Hydrophobic side chains and acidic ones make awkward neighbors. The first favor burial, while the second resist leaving water unless they get a polar partner in return. The site on this target, a YdhG-like domain-containing protein from Bacteroidota, mixes both on a largely helical surface, and a 94-residue helical minibinder has to accommodate them together. Every structure and binding outcome here is computed, not measured.

Target sequence: MITKLESYYLSKPEPYQSCLLALRDIILQANAEIYHERKFQIPFFAYRGKKLGYLWLNGKKLMLGFCLDKSLQEVIPGFKLKDKYESMQIDPNADIPIEVILLKLNYYLSLIDRALPD

Starting binder: MKVEEVLKLFSEEELRKFREIIYREFGLDLDSKEAIKVLNKAIKLAEKHGVDLKSKEGKRLFFQLVFYKMYREIRKLPPRKAYRLYVKSMRELQ

The binder's third helix leans on target L103, its fourth runs across I98, E99 and L102, and its fifth reaches A22 and Q29. Each trial makes two swaps in the binder and is compared with the working design, the best one so far.

Trial 1 pairs R60L with L65I, both in the fourth helix, and predicted affinity is much lower. R60 donates hydrogen bonds to the target backbone at Q29 and A30, whereas leucine merely rests against N31. The branched I65 only grazes target E99, and binder K69 stops packing there too. Either change could be responsible.

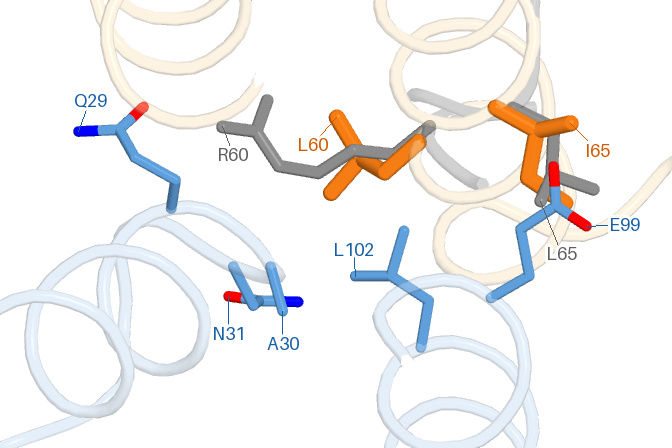
R60L and L65I near target Q29, A30, N31, E99 and L102, with old side chains in gray, new ones in orange and target residues in blue. Each close-up shows one of several predicted models, with close polar atoms joined by dashes; the text goes by what most predictions agree on, which may be fewer bonds.

With Q64A and K69Y, trial 2 ranks far worse. Alanine gives up the glutamine's contact with target L102, and tyrosine loses the lysine's salt bridge to E99. With both fourth-helix contacts gone, the binder adopts a different pose.

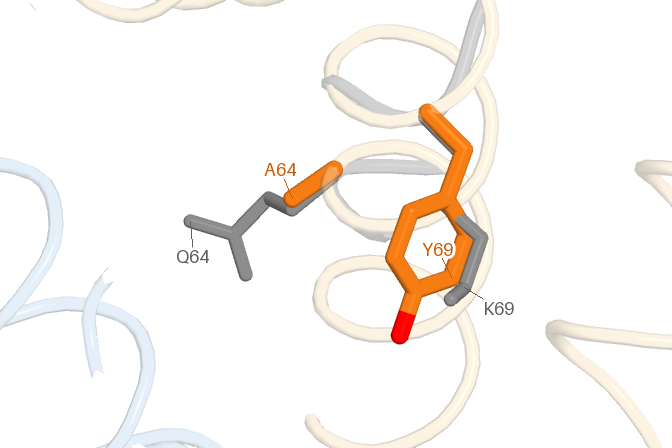
Q64A and K69Y, with the old binder laid onto the new pose.

Trial 3, K69R plus Q94L, underperforms in silico. Arginine preserves the salt bridge to target E99, while leucine at the binder's tail loses only a glancing contact with Q29. The contacts do not explain the decline.

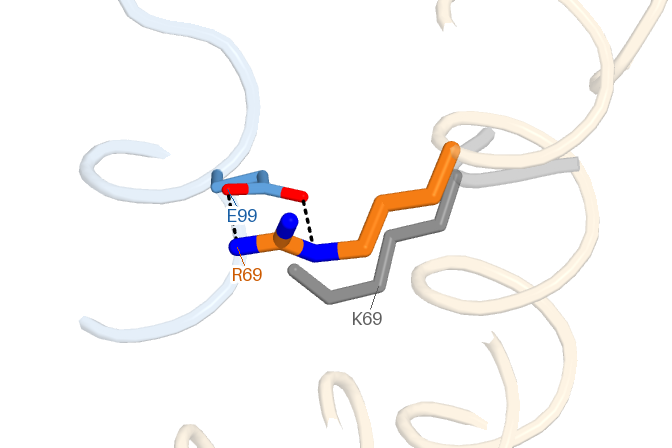
K69R beside target E99.

In trial 4, V51A and R80L make the modelled interaction stronger. Shortening loop residue 51 eases it off target N106. In the fifth helix, R80 has no lasting contact, while its replacement brushes the hydrophobic I96 and I98. Elsewhere, binder L61 gains target L103, and binder Q64 and Y83 gain hydrogen bonds to the target backbone, though some packing is lost. The benefit may come from this resettling, and both swaps enter the working design.

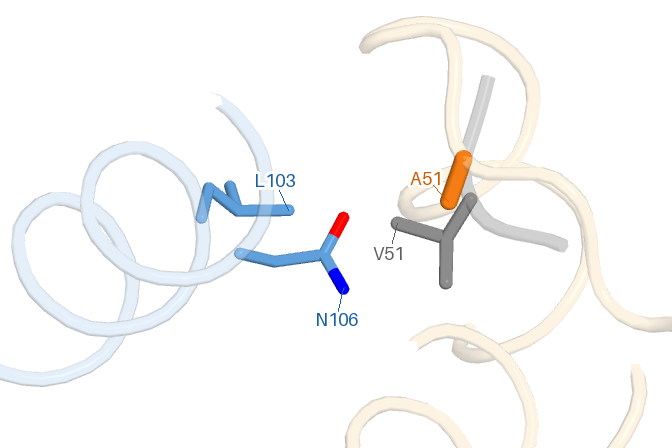
V51A near target L103 and N106.

Trial 5 introduces L45R and V87E, which are predicted to impair binding severely. Position 45 in the third helix trades hydrophobic contact with target L103 for a salt bridge to E99, while E87 stays against Q29. The pose shifts, and binder E57 loses its hold on N31, N106 and L109. The new charge pair apparently cannot pay for that.

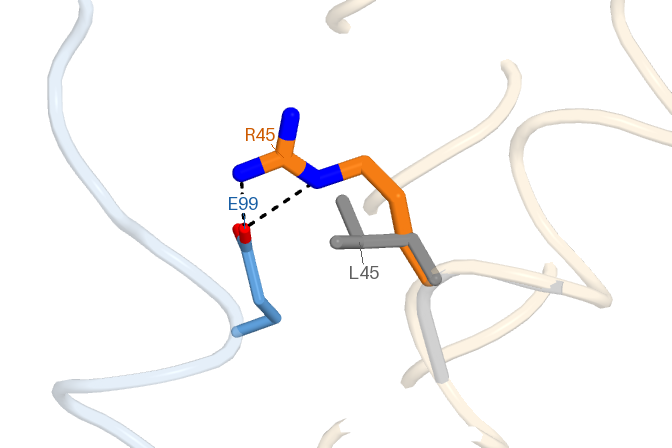
L45R and target E99, with the old binder laid onto the new pose.

H49L and Q64E, in trial 6, rank far worse. In the working design, H49 lies against target L103, and Q64 touches L102 and hydrogen-bonds to the A30 backbone. Glutamate lacks glutamine's hydrogen-bond donor, which may matter, but the variant cannot be placed reliably enough to tell.

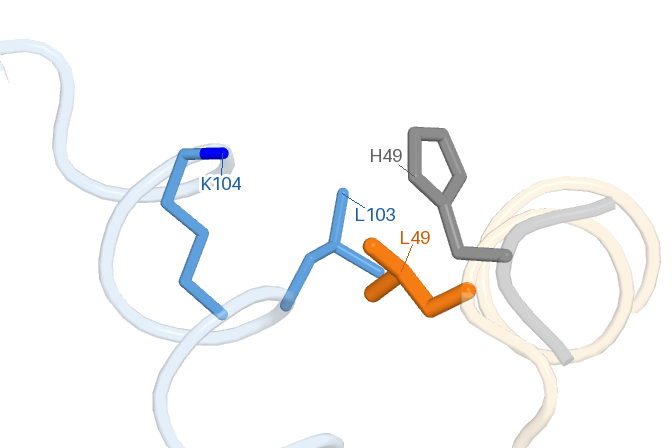
H49L near target L103 and K104, with the variant laid onto the earlier design's pose.

Trial 7 combines A46F and E57P, and the modelled interaction gets much weaker. A46 only skims target L103, while E57 hydrogen-bonds to N31 and N106. No dependable pose emerges for the variant. A bulky ring might crowd the third helix, or proline might distort the fourth.

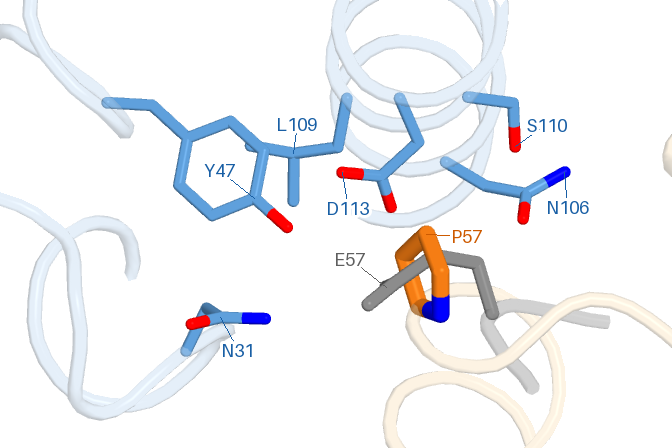
E57P among target N31, Y47, N106, L109, S110 and D113.

After L45F and P79N in trial 8, predicted affinity is lower. Phenylalanine keeps target L103 and adds E99, asparagine keeps D95 and adds a hydrogen bond to the I96 backbone, and binder R72 gains a salt bridge to D95. These gains leave the result unexplained, though losing proline's rigidity in the fifth helix could be a cost.

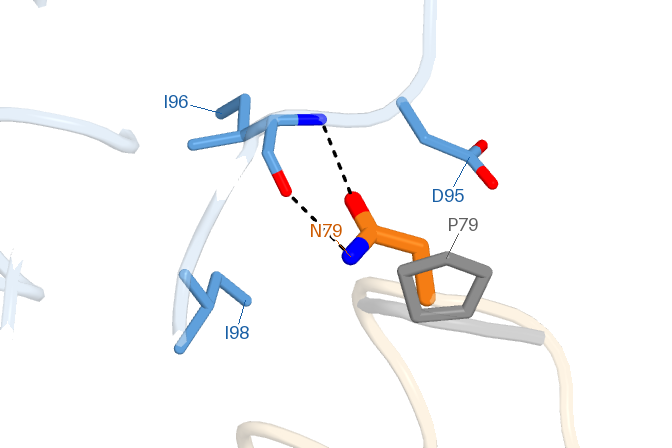
P79N beside target D95, I96 and I98.

Trial 9, R60H with K69Y, underperforms badly in silico. R60 is by now only lightly in touch with target A30 and N31, but K69 still pairs with E99, and tyrosine cannot supply its charge. The variant's pose is too uncertain to assign new contacts.

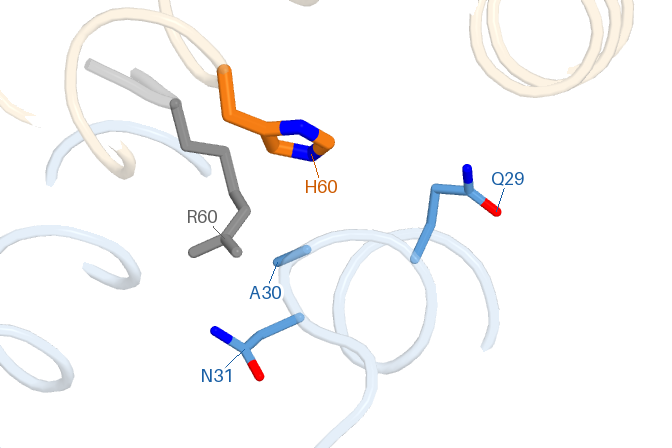
R60H near target Q29, A30 and N31.

Trial 10 makes the swaps L45A and R60K and ranks far worse. Lysine finds a hydrogen bond to the target's A30 backbone, but alanine scarcely reaches L103. Binder E57 and Q64 also slip off L109 and L102, so thinner hydrophobic packing is a plausible cause.

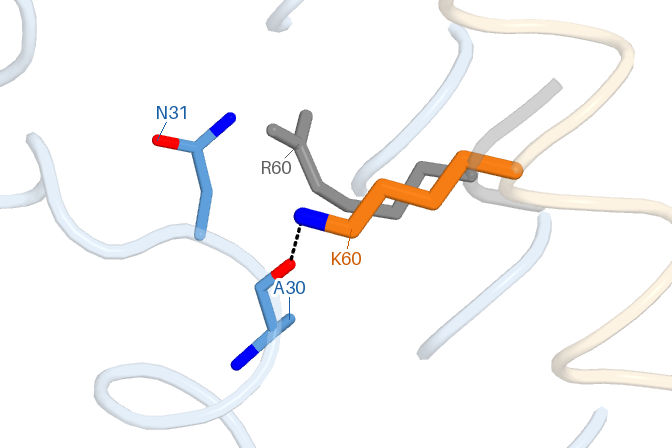
R60K beside target A30 and N31.

Trial 11 brings in E57H and Y83M, and it outperforms the working design in silico. E57 sits near target D113, acid against acid. Histidine removes that likely repulsion, hydrogen-bonds to D113 and lies against L109 and S110. In the fifth helix, methionine gives up tyrosine's hydrogen bonds to target D25 and I26 and settles among A22, L23, I26 and I98, a nonpolar patch suited to a flexible, greasy chain. Binder R60 also regains its bonds to the target backbone. The two swaps cannot be credited separately, and both are carried forward.

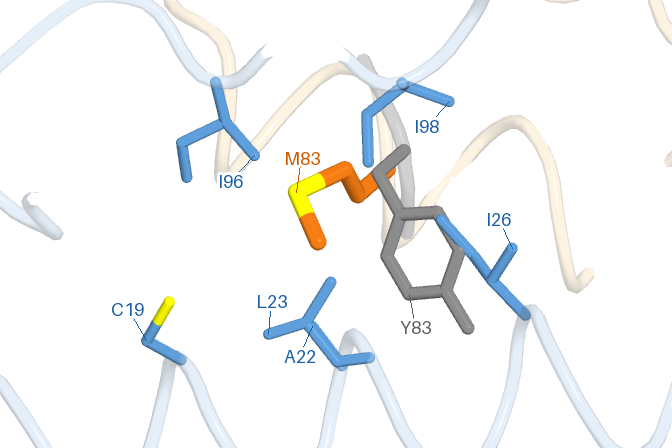
Y83M among target C19, A22, L23, I26, I96 and I98, with the old binder laid onto the new pose.

R60M and R84K leave predicted affinity about the same in trial 12, and they are not kept. Methionine forfeits the hydrogen bonds to the target backbone at Q29 and A30, while position 84 grazes S18 either way. This suggests that R60's bonds are dispensable here.

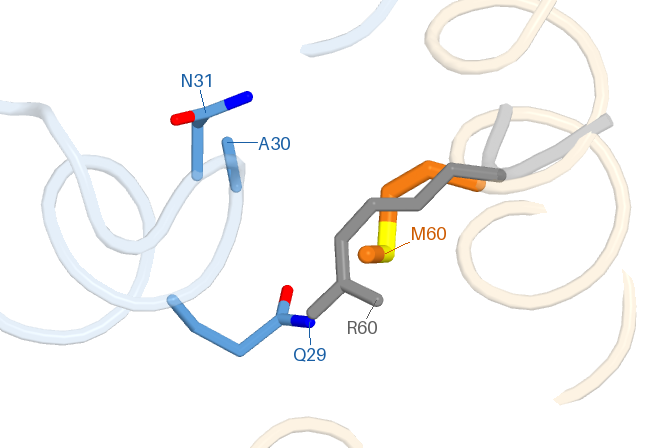
R60M near target Q29, A30 and N31.

In trial 13, K56R and Q64F make the modelled interaction much weaker. Arginine turns faint contacts into a hydrogen bond with target Y47 and a salt bridge with D113. Phenylalanine keeps L102 and adds Q29 and A30. The new contacts do not account for the drop, though a large ring may fit poorly beside polar backbone groups.

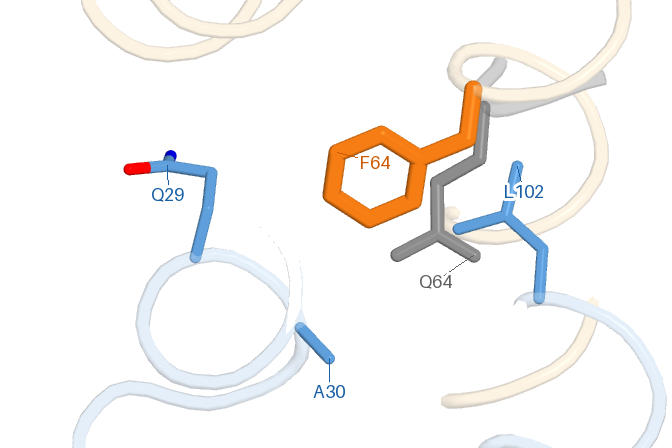
Q64F beside target Q29, A30 and L102.

Trial 14 pairs H57T with K69Y and is predicted to impair binding sharply. Threonine still hydrogen-bonds to target D113, and tyrosine replaces the E99 salt bridge with a hydrogen bond. Binder L61 loses L103, and L65 loses E99 and L102, hinting that the bulky tyrosine props the fourth helix away.

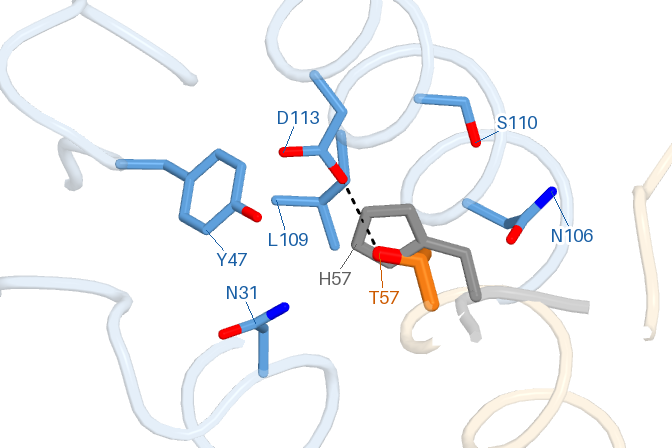
H57T among target N31, Y47, N106, L109, S110 and D113.

With A46V and G58T, trial 15 ranks worse. Threonine hydrogen-bonds to target N106, which glycine only brushes, while valine loses alanine's faint contact with L103. Branched side chains may be too much for these spots, but the contacts offer no clear cause.

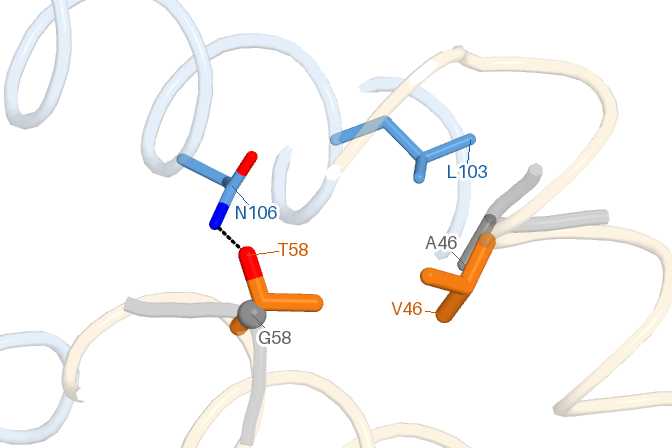
G58T and A46V near target L103 and N106.

Trial 16, H57L plus K69G, ranks about level with the working design, which stays unchanged. Leucine covers target L109 and S110 without histidine's bond to D113, and its backbone bonds to N106. Glycine abandons E99 altogether, while binder Q64 picks up Q29. Neither lost polar contact appears essential, although one swap could be offsetting the other.

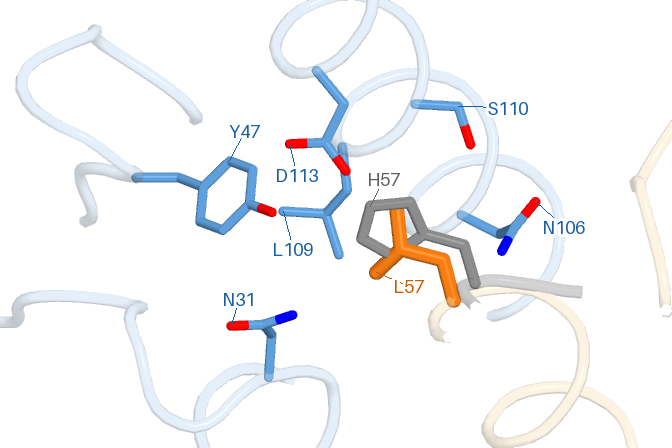
H57L among target N31, Y47, N106, L109, S110 and D113.

The best design overall is the one from trial 11, carrying V51A, E57H, R80L and Y83M. It ranks far better than the start, and its interface is predicted with confidence.

Final binder: MKVEEVLKLFSEEELRKFREIIYREFGLDLDSKEAIKVLNKAIKLAEKHGADLKSKHGKRLFFQLVFYKMYREIRKLPPLKAMRLYVKSMRELQ

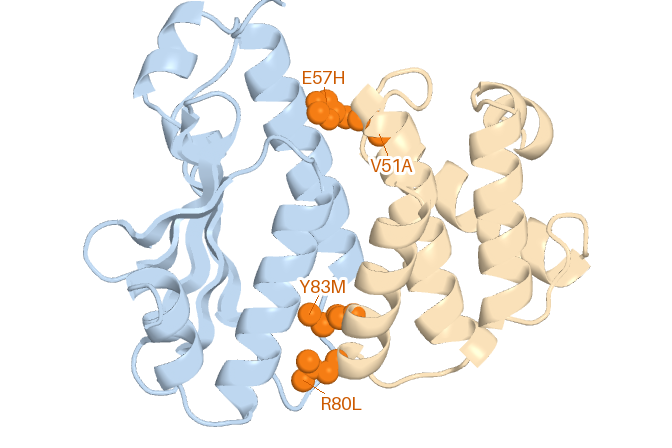
The final complex, with the target in pale blue, the binder in pale orange and side chains that differ from the start as orange spheres.

The predictions favor a binder that keeps the target's hydrophobic surface closely covered. Binder L45, H49, L61, Q64, L65 and Y68 span the target's I98, E99, L102 and L103. On the fifth helix, L80 meets target S18 and C19, and M83 fills the patch around A22 and I26, supported by Y86 and V87. Nonpolar side chains appear to suit 80 and 83, and a small one suits 51. Position 57 seems best served by an uncharged residue that packs against target L109 without repelling D113. Lysine at 69 complements target E99, although that salt bridge and R60's hydrogen bonds both look negotiable.

The same predictions argue against tyrosine at 69, replacing L45 or Q64, and enlarging A46. Every variant that does so ranks worse, though always with a second swap that may share the blame. Extra hydrogen bonds and salt bridges are no guarantee of higher predicted affinity, so the safer course is to preserve the packing and add polar contacts only where they fit around it.